The target is a GCAxxG_C_C family protein (C_GCAxxG_C_C) from Myxococcota.

Target sequence: MAESSERALTPDEAAYVAAAREKAFVLYEGAKTPHRSCGIALAETFGVPTPAYQALRRGGITGKGSCGAIRAGEQVLGELLGDPSPTGGVTQGLRDAVSWYQQAWHARMFAGQDKPDVVCDSLVRPHGDFMGPARKAFCTNLAADVAALTAEALCRFATVRPEITRLELG

Starting nanobody, numbered sequentially along the chain: DVQLVESGGGVVQPGGSLRLSCVASGYAFWASTMGWYRQAPGKEREKVAHIGIMGGTEYADSAKGRFTISRDESKNTVYLQMNSLRPEDTAAYYCRAYDHLYRENYWGQGTLVTVSS

The two are predicted to dock like this:
Amino acid sequence: MAESSERALTPDEAAYVAAAREKAFVLYEGAKTPHRSCGIALAETFGVPTPAYQALRRGGITGKGSCGAIRAGEQVLGELLGDPSPTGGVTQGLRDAVSWYQQAWHARMFAGQDKPDVVCDSLVRPHGDFMGPARKAFCTNLAADVAALTAEALCRFATVRPEITRLELG
Amino acid sequence: DVQLVESGGGVVQPGGSLRLSCVASGYAFWASTMGWYRQAPGKEREKVAHIGIMGGTEYADSAKGRFTISRDESKNTVYLQMNSLRPEDTAAYYCRAYDHLYRENYWGQGTLVTVSS
């Protein structure tokens, strides 16, 4: 457990993480493919069904909920590492991955701030108009960085992880 | 090869300002926590500031309110804006990258800041 969470990644694992980051970036940015919202970009990056992620858009639709990308990372881990039976217990892989993901998210994305404010409106407010390019750039990188953390969690704690499939670009 | 190249040091009067830059190459910049450290003659190296992947910052008490760390992903560059400089800020300033994927620290060669009349 501690060994898995603290070891260096192999070059193949680092490439997997980079591929996930790039795919989520492209999906959210919407320059090369149609735009996907933050939670949907996370789900599609890892090949999980997207309809359940619709309500994560824009901080739970309202801006007043948590960042949809951050929440989507947890949902992706649940989809991929959880017991597929609705009556199954919490798998050890899911428990470990979520614990690691939350710790890594705090430490790496926010320099270890004790209580980072992850409400969507709070995160985007410093970046000007929600429809503006600065906010779009911020959320594009946030979605990409969350996908990277989710991918790293899969490398550290999953027995089998999904392929990061290529996007069909126009 | 990983390289961190600092620039922007120099001699400045008390109360002045300097902006340090650190250009990174040879690793995934987006996977690193970046920081600035300093070492004055006869003293141990100390943290000045860290900046996380998404821009969260942490400052040493001596830097709070006067120094600002920032990062530009498009240029693989981290900055330290130093305002209201004091003679006790005189030191060699080092850029640090902690690569979270390979769990390795990378250090730059340092840039000298001298605050004197």
């Amino acid at each position: 457990m501690a060994e898995s969470s603290e070891r260096a990644l192999t070059p193949d694992e680092a490439a997997y993480v980079a591929a996930a980051r790039e795919k989520a970036f492209v999906l959210y940015e919407g320059a090369k493919t149609p735009h996907r919202s933050c939670g949907i970009a996370l789900a599609e990056t890892f090949g999980v069904p997207t309809p359940a992620y619709q309500a994560l858009r824009r901080g739970g639709i309202t801006g007043k909920g948590s960042c949809g990308a951050i929440r989507a990372g947890e949902q992706v881990l649940g989809e991929l590492l959880g017991d597929p039976s609705p009556t199954g217990g919490v798998t050890q892989g899911l428990r470990d991955a979520v614990s690691w993901y939350q710790q890594a998210w705090h430490a790496r994305m926010f320099a270890g701030q004790d209580k980072p404010d992850v409400v969507c409106d709070s995160l985007v407010r410093p970046h000007g108009d929600f429809m503006g390019p600065a906010r779009k750039a911020f959320c594009t990188n946030l979605a990409a960085d969350v996908a990277a953390l989710t991918a790293e969690a899969l490398c550290r704690f999953a027995t089998v992880r999904p392929e990061i499939t290529r996007l069909e670009l126009g | 090869d990983v390289q961190l190249v600092e620039s922007g040091g120099g001699v400045v009067q008390p109360g002045g300002s300097l902006r340090l830059s650190c250009v990174a190459s040879g690793y995934a910049f987006w996977a690193s926590t970046m920081g600035w450290y300093r070492q004055a003659p006869g003293k141990e190296r100390e943290k000045v500031a860290h900046i996380g992947i998404m821009g969260g910052t942490e400052y040493a008490d001596s830097a709070k309110g006067r120094f600002t760390i920032s990062r530009d992903e498009s240029k693989n560059t981290v900055y330290l804006q130093m305002n209201s400089l004091r003679p006790e800020d005189t030191a060699a300033y080092y850029c640090r990258a902690y690569d979270h994927l390979y769990r390795e620290n990378y250090w730059g060669q340092g840039t000298l800041v001298t605050v004197s009349s």

Every structure and every shift in binding here is a prediction, not a measurement.

Does W30S+L101F weaken or strengthen binding to the target? It weakens predicted binding greatly. In the parent, the best design so far, W30 in CDR1 rests against target V17, A18, R21 and A148, while L101 in CDR3 lies against target L9 and hydrogen bonds to it backbone to backbone. The candidate has no reliable bound structure. Serine probably cannot cover tryptophan's broad patch, but either change could be responsible.

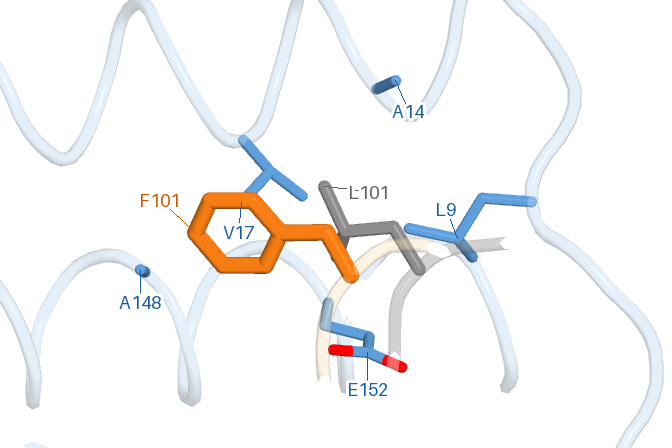
L101F near target L9, A14 and V17, with the old side chain gray, the new one orange and target residues blue. Throughout, dashed lines are the polar contacts of just the one model drawn; some don't hold up in repeat predictions, and the text doesn't count them.

With M54R+L101Y, does the binder become less sticky? Yes, far less, the prediction says, and its placement becomes uncertain. The parent's M54 in CDR2 nestles among target M109, F138, N141, L142 and D145. Arginine brings charge to that partly oily site and tyrosine adds bulk beside target L9, but this pair cannot separate the two effects.

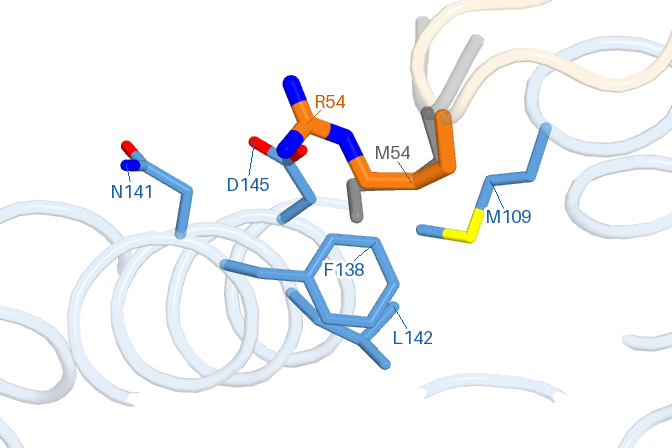
M54R among target M109, F138, L142 and D145.

Is G56D+L101F worth synthesizing for tighter binding? No, it is expected to bind much worse. Binder G56 only grazes target M109, F110, A111 and Q113, and the candidate finds no convincing fit. Every loss so far includes a ring at binder position 101, which suggests crowding there, although the ring always comes with another change.

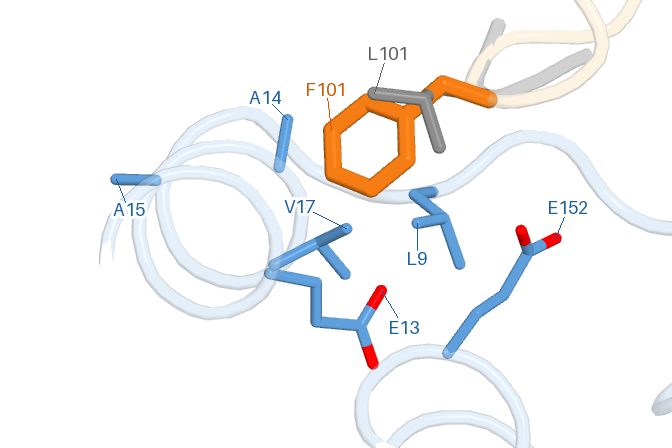
L101F, laid onto the parent's pose, near target L9, A14 and E152.

Would the binder bind better or worse after Y102F+R103K? Better, as modelled, and this candidate becomes the parent. Binder F102 keeps the contact with target A14 without tyrosine's hydroxyl. K103 still lies along target E6, R7 and A8, but trades arginine's hydrogen bond to the E6 backbone for a salt bridge with E6. That pairing may outweigh the nearby positive charges of target R108 and R156, though neither change is tested alone. Binder Y98 also gains contact with target E3.

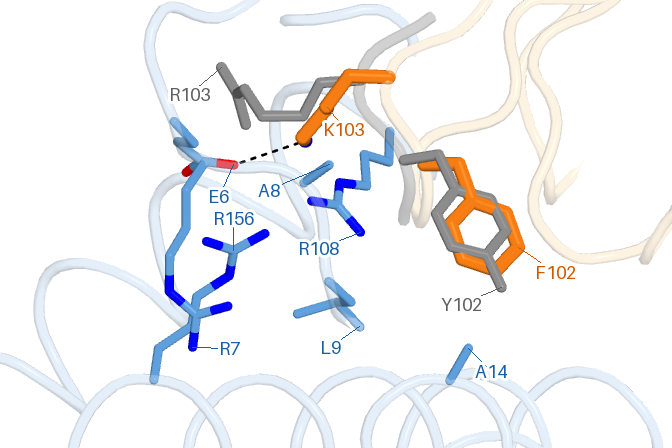
Y102F+R103K with target E6, R7, A8 and A14.

Would T33R+G52D bind less well than the parent? Yes, far less well by prediction, with no dependable placement. Binder T33 touches target M1, and G52 just brushes target R108. Aspartate near arginine sounds attractive, but these small residues may leave too little room for larger, charged replacements.

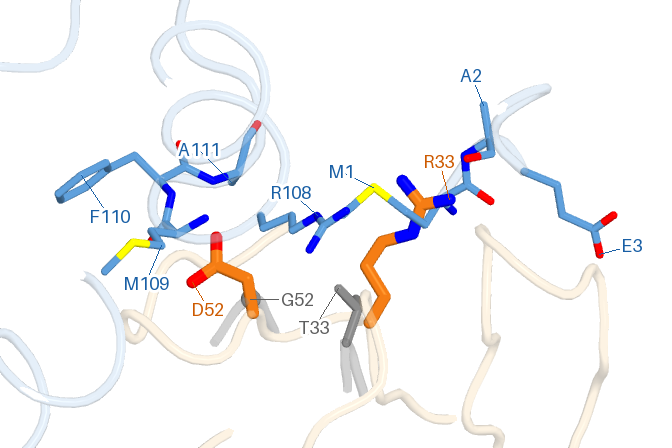
T33R+G52D, laid onto the parent's pose, near target M1 and R108.

At a best estimate, does W30L+K103Q strengthen, weaken or preserve binding? It weakens computed binding sharply, leaving the bound arrangement unclear. Glutamine lacks the charge behind K103's salt bridge to target E6, and leucine offers less surface than W30 to the patch around target V17 and A18. Either loss could matter.

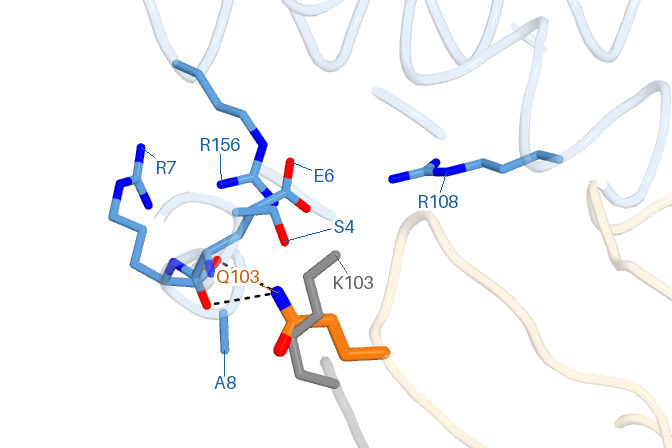
K103Q beside target E6, R7 and A8.

Does I53M+M54R weaken or strengthen binding? Neither: predicted binding is steady, and the parent stays. Binder M53 keeps isoleucine's contacts with target R108 and D145, including the backbone hydrogen bond to R108. R54 gains a salt bridge with target D145 but loses F138 and sits near the positive R21, effects that may cancel. Its tolerance here casts suspicion on L101Y in the earlier pairing.

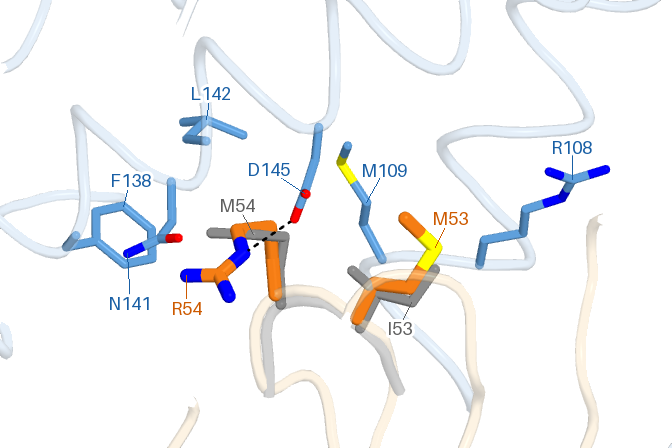
I53M+M54R with target R108, M109 and D145.

Does M54I+L101T make the binder less sticky? Yes, it is predicted to be much less sticky, and no trustworthy complex emerges. Both new side chains branch close to the backbone. Isoleucine may lack methionine's reach toward target M109 and L142, while threonine offers target L9 less oily surface than leucine does.

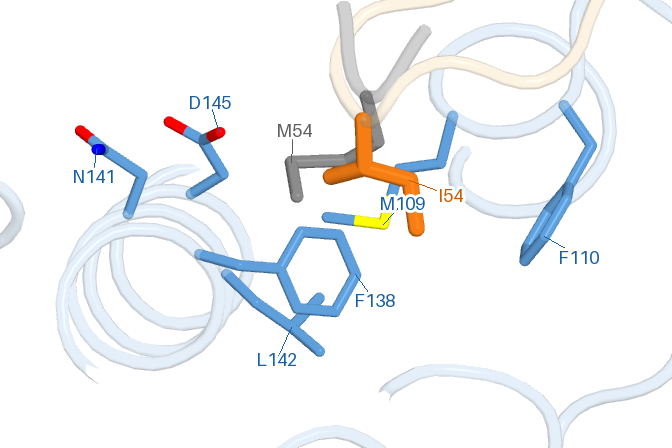
M54I among target M109, F138 and L142.

If tighter binding is the goal, is Y98D+L101I worth making? No, it is predicted to bind worse. Binder I101 keeps the backbone bond and packing with target L9 and also reaches A14. D98, however, loses tyrosine's contact with target E3, perhaps because the two acids repel. Binder T33 and H50 also let go of target M1.

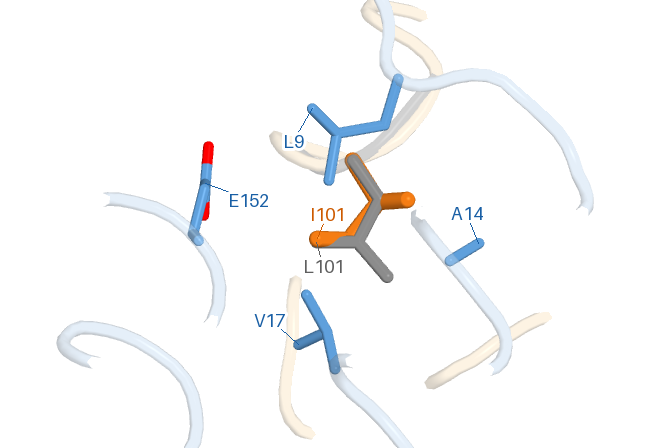
L101I beside target L9 and A14.

Would binding be better or worse after I53K+N105D? Worse, in the prediction. Binder K53 forms a salt bridge with target D145, but sits near the positive R21, stops leaning on R108 and moves its backbone bond from R108 to M109. D105 loses asparagine's hydrogen bond to target E3, and binder H50 loses target M1. The new bridge apparently cannot cover these costs.

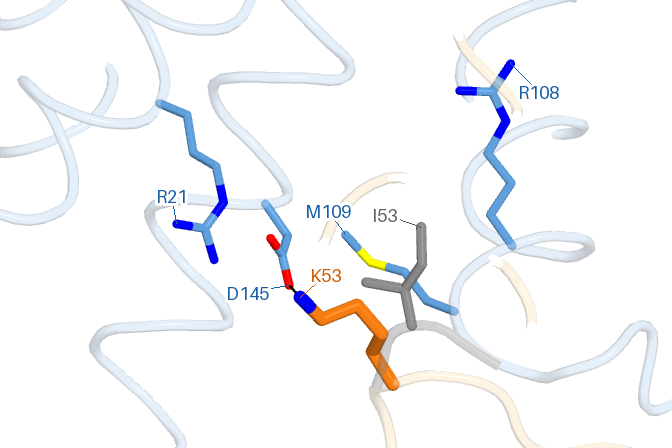
I53K with target R21, R108, M109 and D145.

Would G55V+Y98L bind less well than the parent? No, it is expected to bind about as well, and is not carried forward. Where G55 only skims target M109, V55 makes a backbone hydrogen bond with it and touches target F110 and F138. L98 gives up the contact with target E3, possibly offsetting that gain.

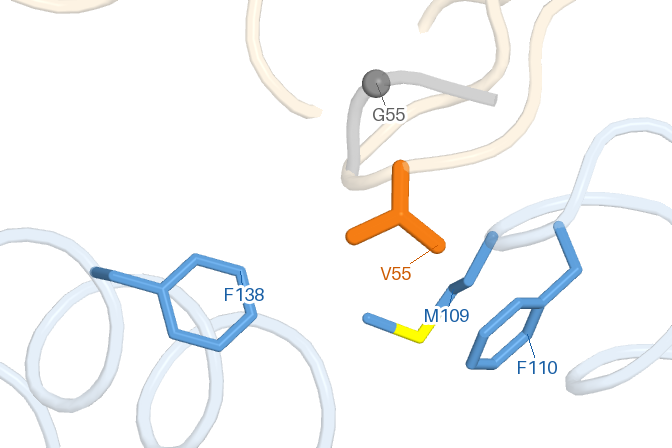
G55V beside target M109, F110 and F138.

What is the best estimate for G52Y+Y98G: stronger, weaker or preserved binding? Far weaker, by computation, with no clear docking position. A bulky ring replaces the glycine that sits lightly by target R108, and binder position 98 loses the side chain that meets target E3. Since the previous candidate tolerates losing that contact, crowding at 52 is plausible, though glycine could also loosen CDR3.

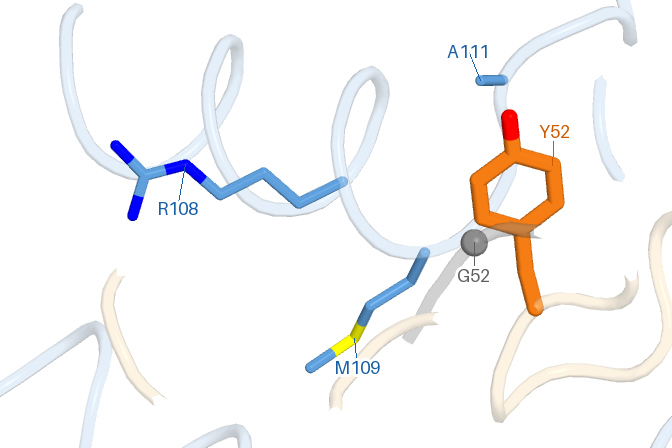
G52Y near target R108, M109 and A111.

Does I53G+M54W weaken or strengthen binding? It strengthens predicted binding, and this candidate becomes the parent. Binder W54 keeps target M109, L142 and D145, gives up F138 and N141, and reaches I70, W105, F110 and V146. It also hydrogen bonds to target D145 and, through the backbone, to M109. G53 sheds isoleucine's packing but bonds to the backbones of target R108 and M109, and binder T57 gains a hydrogen bond to target Q113. Tryptophan seems well matched to an oily pocket with an acidic residue, and glycine may help it settle, but the credit belongs to the pair.

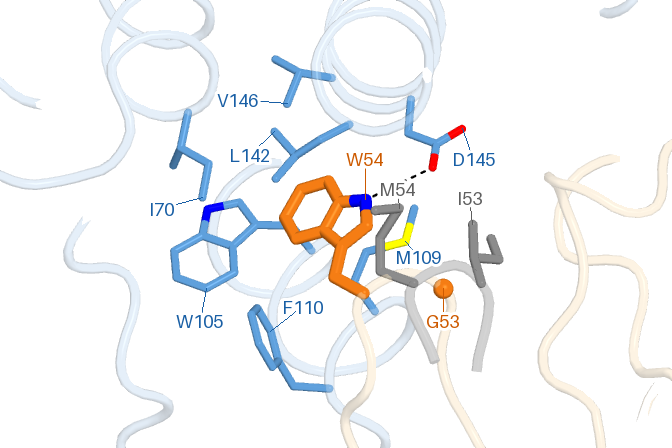
I53G+M54W with target I70, W105, M109, F110 and D145.

With H100E+L101F, does the binder lose stickiness? Yes, a great deal as modelled, and it has no credible bound position. Binder H100 rests on target R108, so glutamate might seem a natural partner. But it comes with a ring at 101, which may again disturb the pairing with target L9. Glutamate's own effect remains unknown.

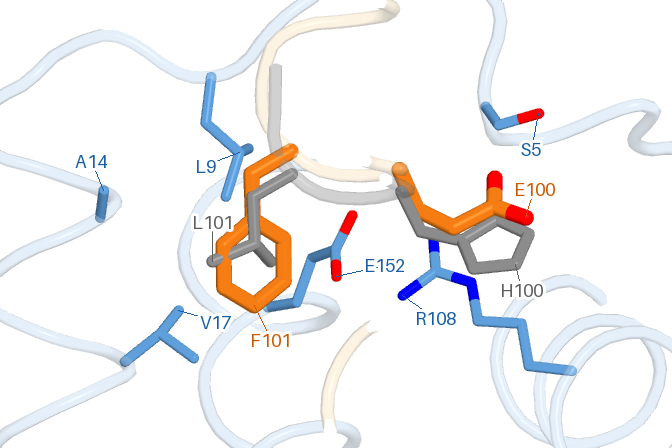
H100E+L101F near target L9, A14 and R108.

Is G56H+E58N worth synthesizing for a tighter grip? Probably not: predicted binding looks unchanged, so the parent stays. Binder H56 touches target F110 and Q113 but loses the backbone bond that G56 now makes with target M109, perhaps an even trade. N58, like glutamate, hardly meets target A111, while binder H50 gains contact there.

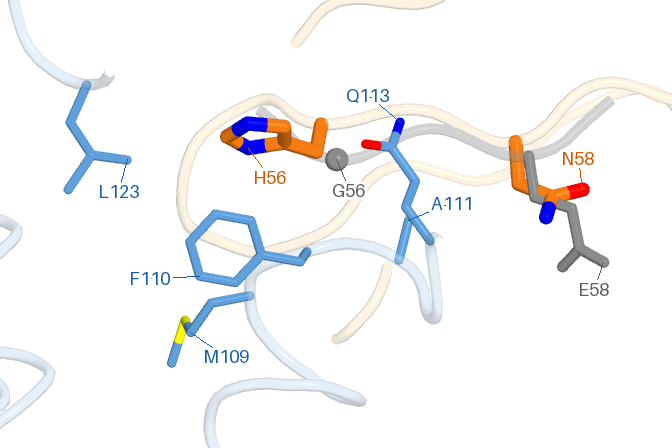
G56H+E58N with target M109, F110, A111 and Q113.

Would the binder do better or worse after E58D+Y98H? It is predicted to bind better, and both changes are kept. The shorter acid at binder position 58 still only grazes target A111, and neither Y98 in this parent nor H98 holds a lasting target contact. The contacts do not explain this gain.

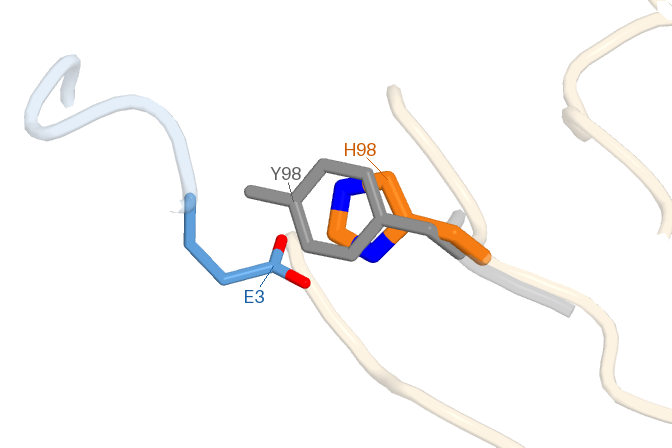
Y98H with target E3.

That candidate is the best overall, carrying I53G+M54W+E58D+Y98H+Y102F+R103K. It is predicted to bind far better than the starting nanobody, with a confidently modelled interface.

Final sequence: DVQLVESGGGVVQPGGSLRLSCVASGYAFWASTMGWYRQAPGKEREKVAHIGGWGGTDYADSAKGRFTISRDESKNTVYLQMNSLRPEDTAAYYCRAHDHLFKENYWGQGTLVTVSS

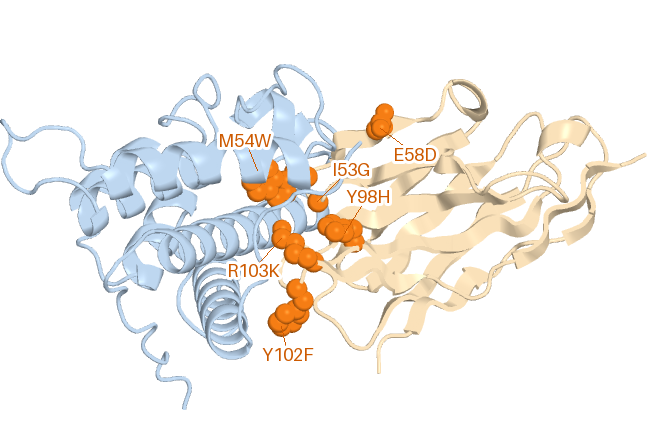
The whole final complex, with the target pale blue, the binder pale orange and side chains that differ from the start as orange spheres.

For this target, the predictions favor two large aromatic anchors: binder W30 against target V17, A18, R21 and A148, and binder W54, paired with G53, in the pocket around target W105, M109, L142 and D145. Backbone hydrogen bonds from CDR2 to target M109 support that pocket contact. In CDR3, they favor H100 against target R108, leucine at 101 along L9, phenylalanine at 102 on A14, and lysine at 103 for the charge of E6. Binder D58 and H98 are favored together, without an evident role at the interface.

The predictions argue against smaller residues at binder position 30, rings or threonine at 101, bulky or charged replacements for G52, a neutral residue at 103, and new acids near target E3. A salt bridge to target D145 brings no predicted gain in either candidate that makes one. Because the changes all come in pairs, each of these preferences is an inference.